# Side-chain edits at a nanobody interface with a Roseovarius DUF1330 protein

The starting design was a nanobody (VHH) whose CDR1 and CDR3 loops lay across a helix and neighbouring strands of its target, a DUF1330 domain-containing protein from Roseovarius. All structures and binding effects described here were computed, not measured.

Target sequence: MGARAPHTASQPHQRLKKEVSMSTVMLSQITVKDPEKFQDYLGKSKSVAGRYGAELLYAGQVQDVLHGTPVAHRMIVMVRFPDRAALRGWFDDPEYKAIVPLREAASDQVLVAYSDAS

Starting binder: EVQLQASGGGLVQAGGSLRLSCAASGSIVVVDSMAWYRQSPGKERELVAKSVGGRTSYADSVKGRFTISNDAAKNTVDLQMNSLKPEDTAVYYCNALGYVLVGGWLVLVEVWGQGTQVTVSS

Modelled complex:
């Protein structure tokens, strides 16, 4: 994640213009079925997503369930896109569509887009 | 760099118990599988126990006696060995298959630990 502005506690409200936009995030919840095919999928998917300004924010796995019913998929990947149009462009890109059979052979995923309210 | 360190071996009398631990140094961000193997002198390394996504499997020779588990408090994958027999004498190795970050990319790696000696006397 990018740098934040030095703290200024006073008014006027300070908004660092070199801020990281968090307006659009894709969360993938993943069960890996074939780790080698999944590695291949990751490389190809990132190449396409890079053209849309995608940035990996986080990758991890379930360690503890702190409350509630655990998600069925134990791995998550969080990717930021500049805006909704970029994410949609990536997902609809013919090059990405071409690797969807590989995605399905390698894993079971739920991909969800999150945006701020607008 | 990711490394695995296996520990907990030793000398034990037949019928006894030992608990082996496998600790990772470095950062695997997602673990696909963890396994324990063993090797006796002059023999091929053999799979003893494996955990893939929480599903466990065991070699027939150790079923009911050995249990692979995750120890969240120590951040290790352990092998509990009960009812040990002289034939369990071997060097035990842990193995992990998982993903690390290299230059902002997830990369699949397989990592082996150095072995820990288990000797079961009759």

Numbering is sequential along each chain rather than by an antibody scheme. In CDR1, V30 rested on target G60 and M75, V31 made backbone hydrogen bonds to target Q61 and R74, and D32 touched target P35. CDR3 covered the helix, with L97, Y99 and L108 around target P35, L106 against target L42 and A59, and G104 and W105 at target K46. Each mutant was built from and compared with the baseline, the best design up to that point.

## L106S and L108N

These edits replaced two CDR3 leucines: L106 lay on target L42 and A59, and L108 on target P35, E36 and Q39. The mutant was dropped, being predicted to bind far worse. It could not be placed reliably on the target, perhaps because small polar side chains offered too little hydrophobic surface.

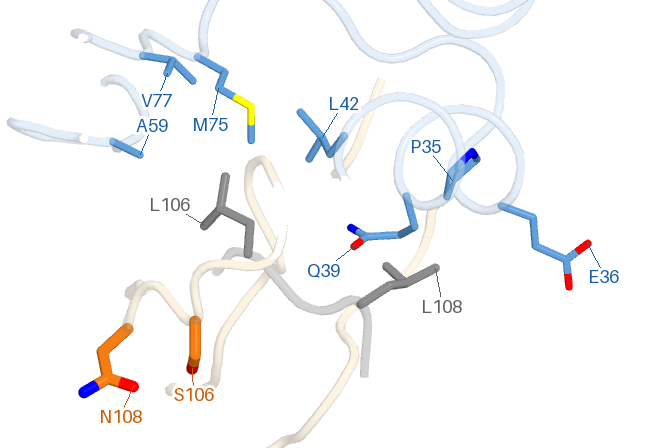
L106S and L108N near target P35, Q39, L42 and A59, with old side chains gray, new ones orange and target residues blue. The close-ups each come from a single predicted structure, whose polar contacts are dashed; the discussion ignores those that don't recur across predictions.

## G104L and W105D

Both original residues engaged target K46, G104 through a backbone hydrogen bond and W105 through packing. The mutant showed a loss of predicted affinity. D105 formed a salt bridge with the lysine, but the backbone bond disappeared and the binder shifted. Glycine may have permitted a loop shape that larger residues disfavor.

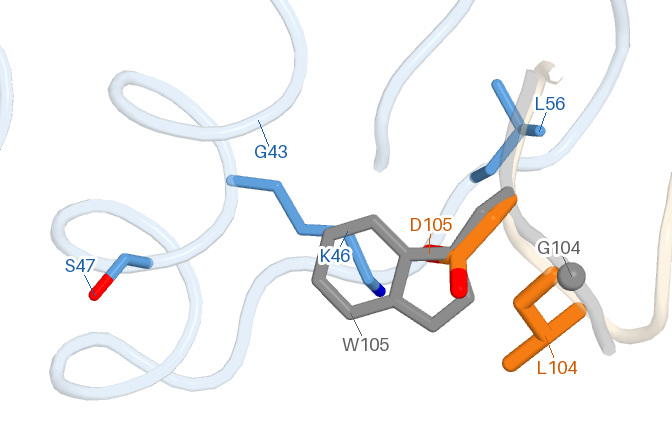
G104L and W105D beside target G43, K46 and L56.

## V29W, G53M and V107Q

V29 only grazed target A59 to Q61, as G53 in CDR2 did target R74 and V107 did target Q39. In this binder, the edits sharply reduced predicted binding. W29 reached target Q61 and M75, and M53 target P35, but the pose moved, costing V30 its packing and V31 its bond to target Q61. The added bulk probably displaced CDR1.

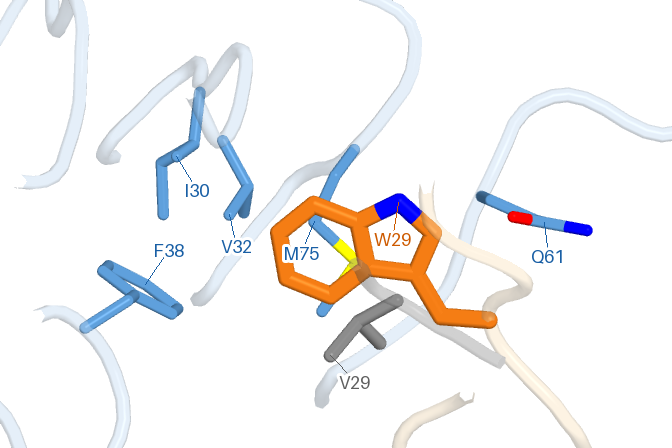
V29W near target Q61 and M75, with the old binder laid onto the new pose.

## D32E, G104N and V107R

D32 touched target P35, G104 bonded to target K46, and V107 skimmed target Q39. With these edits, modelled binding got worse. E32 moved onto target V32, R107 stayed peripheral, and N104 lost the backbone bond, again suggesting a role for glycine.

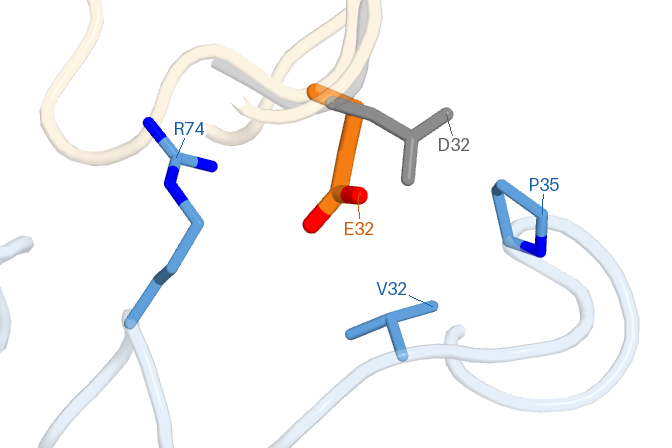
D32E beside target V32, P35 and R74.

## V30F, D32Y and G98V

V30 sat on target G60 and M75 and D32 on target P35, while G98 had no lasting contact. Swapping in these residues gave a stronger predicted binder, which became the baseline. F30 spanned target V32, Q61, R74 and M75, and Y32 covered target V32 and P35 while hydrogen-bonding to the backbone of target K33. Binder V29 and framework N75 gained bonds to target Q61, whereas V98 remained uninvolved. The two rings plausibly filled this largely nonpolar patch better, although no edit was tested alone.

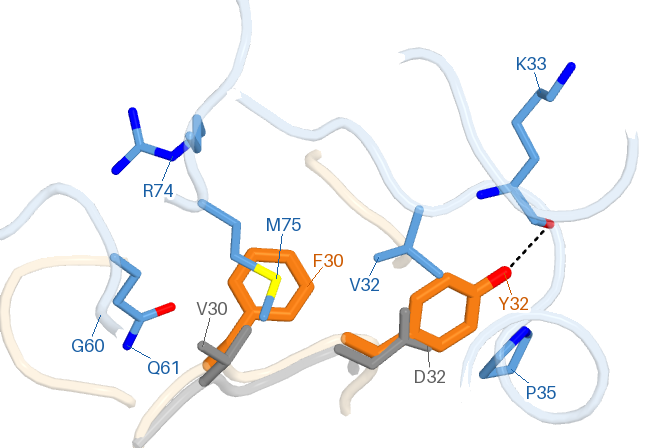
V30F and D32Y among target V32, K33, P35, Q61, R74 and M75.

## G53D and Y99F

G53 had no steady partner, while Y99 lay on target P35 and F38 and hydrogen-bonded to the proline's backbone. This mutant was predicted to bind better and was kept as the baseline. D53 formed a salt bridge with target R74, and F99 gave up the hydrogen bond but extended its packing to target Q39. Charge pairing was a plausible contributor, though the two edits were not separated.

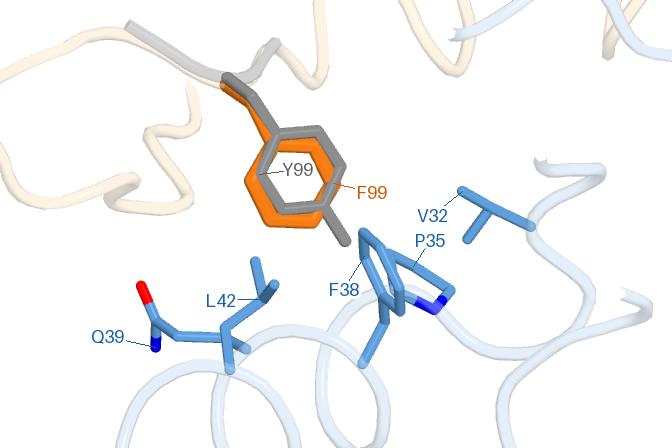
Y99F beside target P35, F38 and Q39.

## V31F and Y32Q

The V31 backbone bonded to target Q61 and R74, and Y32 covered target V32 and P35. The mutant suffered a large loss of predicted affinity. Q32 kept both neighbours, but F31 lost the bond to target R74, F30 left target V32, and binder N75 released target Q61. Moving the aromatic bulk by one position may have unseated CDR1.

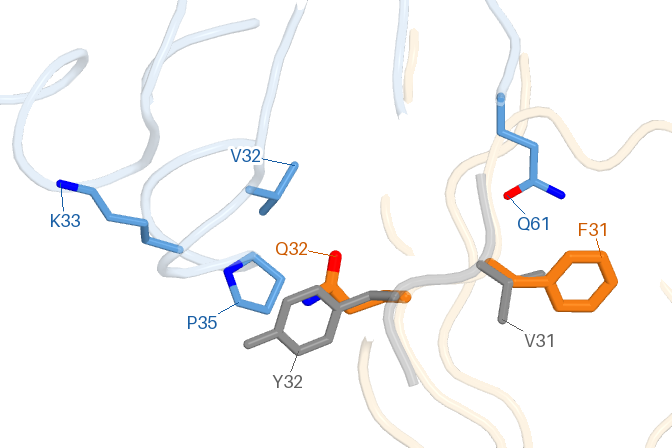
V31F and Y32Q near target V32, P35 and Q61.

## V31D and L108I

V31 supplied its two backbone bonds, and L108 lay along target P35, E36 and Q39. In this binder, the pair reduced predicted binding. D31 traded its backbone bond to target R74 for a salt bridge and added a bond to target Q61, which binder N75 released. I108 no longer reached target E36. The new polar contacts apparently did not repay these losses or the cost of desolvating an aspartate.

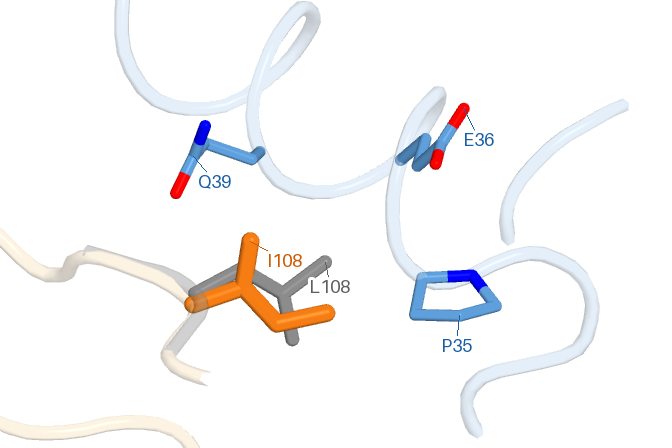
L108I against target P35, E36 and Q39.

## G54D, L101R and V107R

G54 made no consistent contact, and L101 and V107 only brushed target L56 and Q39, respectively. For this combination, predicted binding stayed about where it was, and the baseline was retained. R101 lay against target L56 and bonded to its backbone, while D54 and R107 gained nothing. These positions were probably exposed enough to tolerate charge.

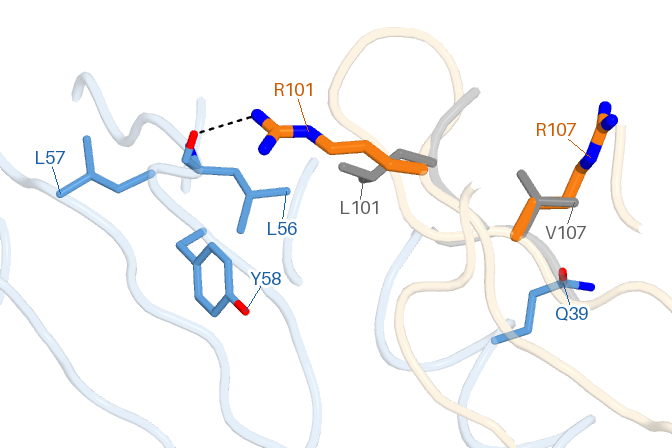
L101R and V107R near target Q39 and L56.

## L101I, G103Y and L108R

L101 and G103 lightly touched target L56 and K46, respectively, whereas L108 sat on the helix. Swapping in these residues left a far weaker predicted binder. I101 packed against target L56, Y103 stayed marginal, and R108 added a salt bridge with target E36, but F99 lost target Q39. The contacts poorly explained so large a fall, though a charged group may have disturbed the packing around target P35.

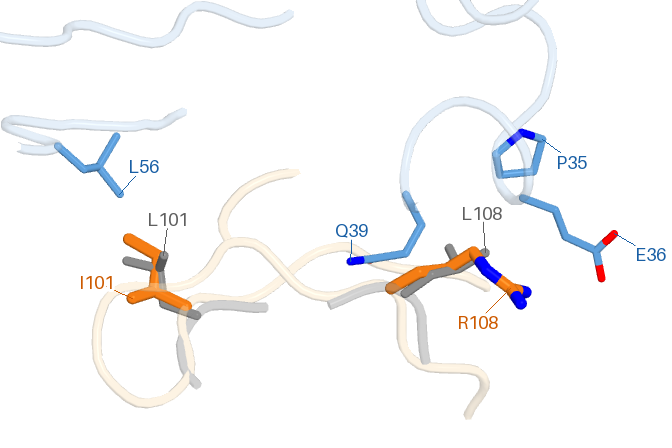
L108R and L101I with target P35, E36, Q39 and L56.

## F30Y and F99N

F30 contacted target V32, Q61, R74 and M75, and F99 target P35, F38 and Q39. The mutant was discarded, with worse predicted binding. Y30 gained a hydrogen bond to target R74 but left target V32, and N99 made only glancing contacts. Both sites seemed to reward nonpolar coverage more than added polarity.

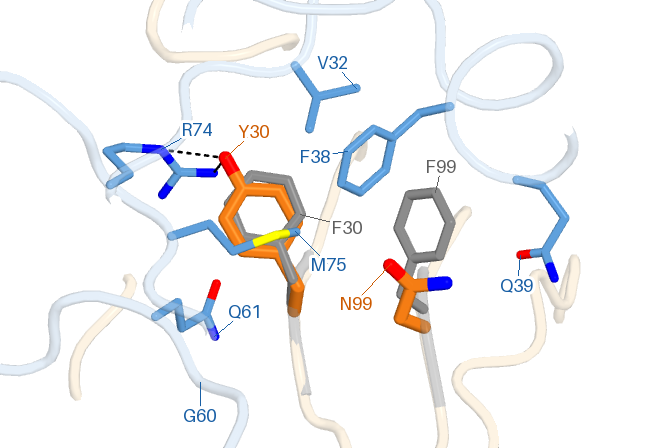
F30Y and F99N among target V32, F38, Q39, R74 and M75.

## V107Q and L108K

V107 skimmed target Q39, and L108 covered target P35, E36 and Q39. The result was a steep loss of predicted affinity. Q107 stayed peripheral, and K108 paired with target E36, but neither K108 nor F99 packed against target Q39. As with arginine, a salt bridge appeared a poor substitute for leucine's fit.

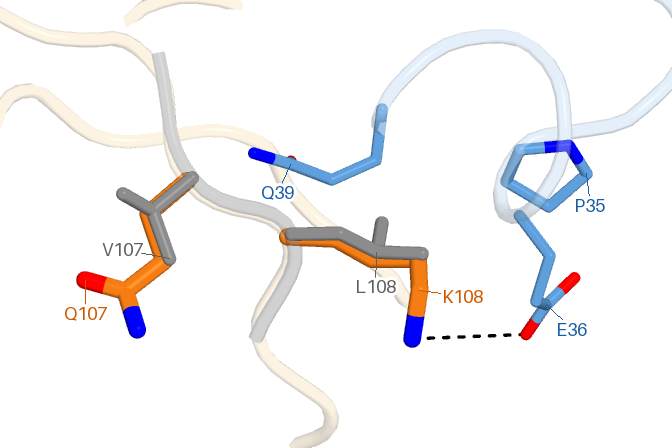
L108K and V107Q beside target P35, E36 and Q39.

## Y32R, D53G and V109I

Y32 lay on target V32 and P35, D53 paired with target R74, and V109 had no regular contact. In this binder, the edits greatly reduced predicted binding. No dependable pose emerged, so contacts could not be assessed. Removing both a ring and an acid, while adding positive charge near target R74, was a possible cause.

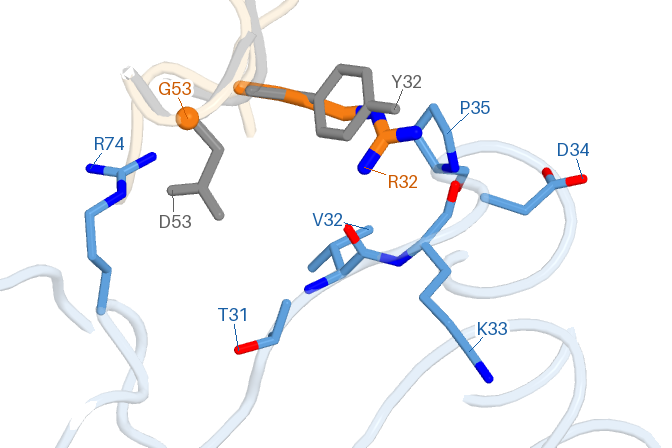
Y32R and D53G near target V32, P35 and R74, with the mutant laid onto the earlier design's pose.

## F30I, L106A and V107T

F30 bridged target V32, Q61, R74 and M75, L106 rested on target L42 and A59, and V107 grazed target Q39. Here, modelled binding got much worse. I30 kept only target Q61 and M75, A106 scarcely reached target L42, and T107 remained marginal. Shrinking two hydrophobic anchors probably left both loops underpacked.

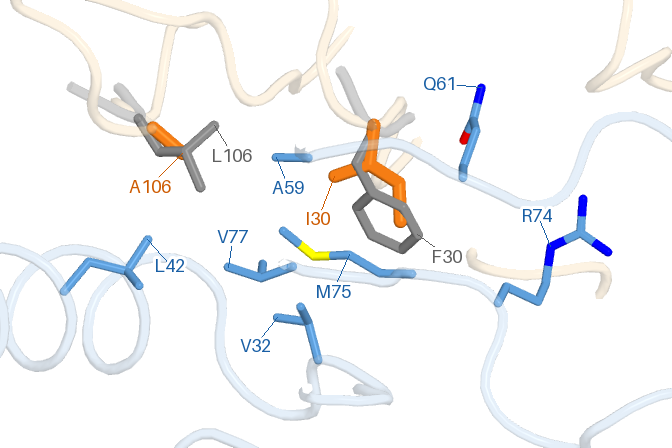
F30I and L106A with target V32, L42, A59, Q61 and M75.

## Y32Q and L106W

Y32 covered target V32 and P35, and L106 target L42 and A59. Swapping in glutamine and tryptophan gave a weaker predicted binder. Q32 kept its neighbours and W106 additionally reached target M75 and V77, but V29 lost its backbone bond with target Q61. Either crowding by tryptophan or loss of the tyrosine ring could have been responsible.

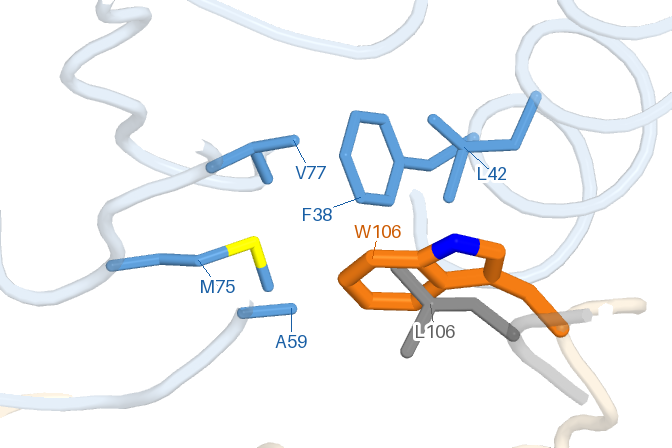
L106W among target L42, A59, M75 and V77.

## F30V, V31I and V100I

F30 filled the patch between target V32 and M75, V31 bonded to target Q61 and R74, and V100 had no stable contact. The mutant was set aside, as it was predicted to bind worse. V30 touched only target G60, Q61 and M75, I31 lost target R74, and binder V29 and N75 lost their bonds to target Q61. The phenylalanine may therefore have helped position its neighbours.

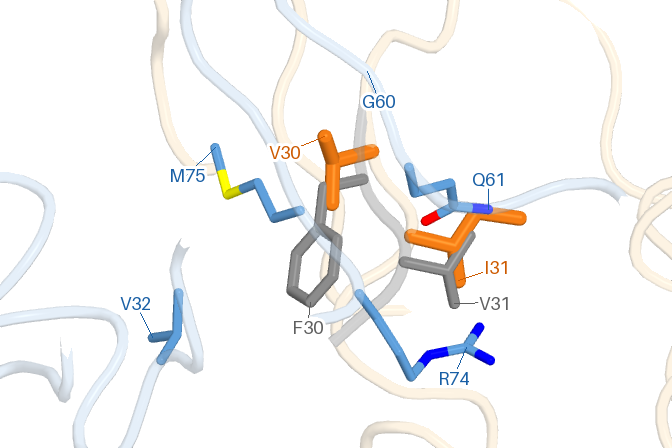
F30V and V31I near target G60, Q61, R74 and M75.

## V29N, F30A and F99H

V29 touched target A59 and paired backbones with target Q61, while F30 covered the patch around target M75 and F99 the helix. This mutant produced a large loss of predicted affinity. N29 added a bond to the backbone of target A59, but A30 lost target V32 and R74, and H99 touched only target F38 and M75. One extra bond seemingly could not replace two phenyl rings.

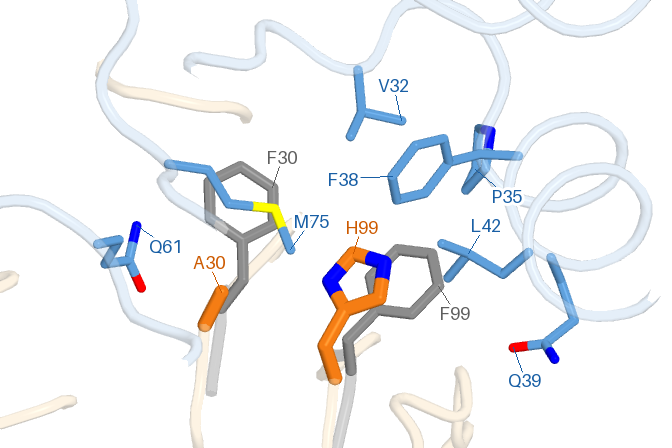
F99H and F30A among target V32, P35, F38, Q61 and M75.

## V29A and F99Y

V29 engaged target A59 and Q61, and F99 target P35, F38 and Q39. In this binder, the pair did not appreciably alter predicted binding, and the baseline stood. A29 preserved both contacts, while Y99 regained its bond to target P35 and left target Q39. Either ring thus seemed acceptable, hinting that G53D mattered more in the earlier gain.

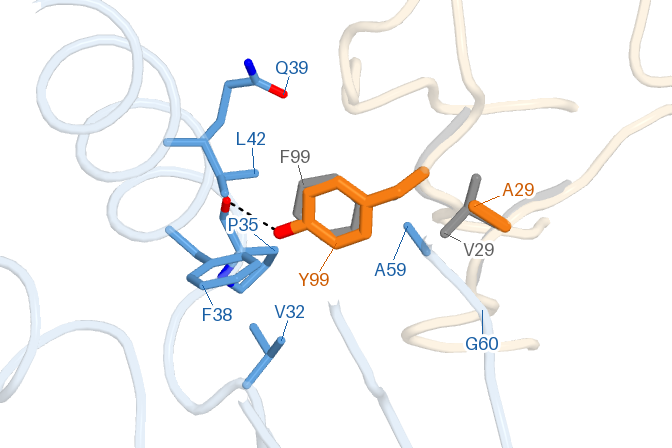
F99Y and V29A near target P35, F38, Q39 and A59.

## V29I and Y32Q

V29 lay along target A59 and Q61, and Y32 over target V32 and P35. With these edits, predicted binding got worse. Both replacements kept the same partners, so the contacts did not explain the decline. Every mutant containing Y32Q fared poorly, suggesting that the broad ring mattered, although that edit was never isolated.

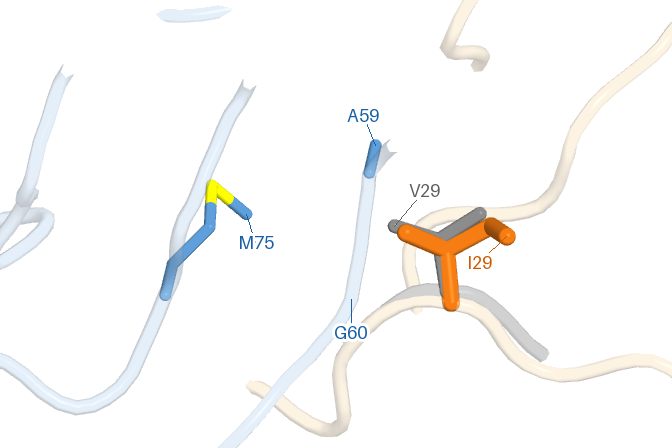
V29I beside target A59, G60 and M75.

## The resulting design and the target's preferences

The best design carried V30F, D32Y and G98V together with G53D and Y99F. Its interface was modelled with confidence, and it was predicted to bind far better than the start.

Final binder: EVQLQASGGGLVQAGGSLRLSCAASGSIVFVYSMAWYRQSPGKERELVAKSVDGRTSYADSVKGRFTISNDAAKNTVDLQMNSLKPEDTAVYYCNALVFVLVGGWLVLVEVWGQGTQVTVSS

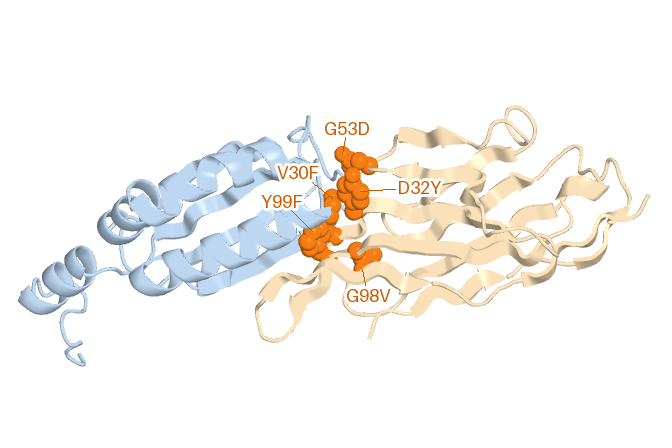
The final complex, with the target pale blue, the binder pale orange and side chains that differ from the start as orange spheres.

Because edits came in groups, preferences at single positions remained inferences. In CDR1, the predictions favored phenylalanine at 30 and tyrosine at 32 over target V32, P35 and M75, with the backbones of 29 and 31 bonded to target Q61 and valine retained at 31. In CDR2, they favored aspartate at 53 opposite target R74. Along the helix, they favored phenylalanine or tyrosine at 99, leucines at 106 and 108, and glycine and tryptophan at 104 and 105 beside target K46.

Binder positions 54, 101 and 107 appeared to tolerate charge without benefit. The predictions argued against shrinking the hydrophobic anchors, placing large rings at 29 or 31, and exchanging the nonpolar side chains at 31, 105 or 108 for salt bridges. The salt bridge that accompanied a predicted gain replaced only a glycine, and so sacrificed no existing packing.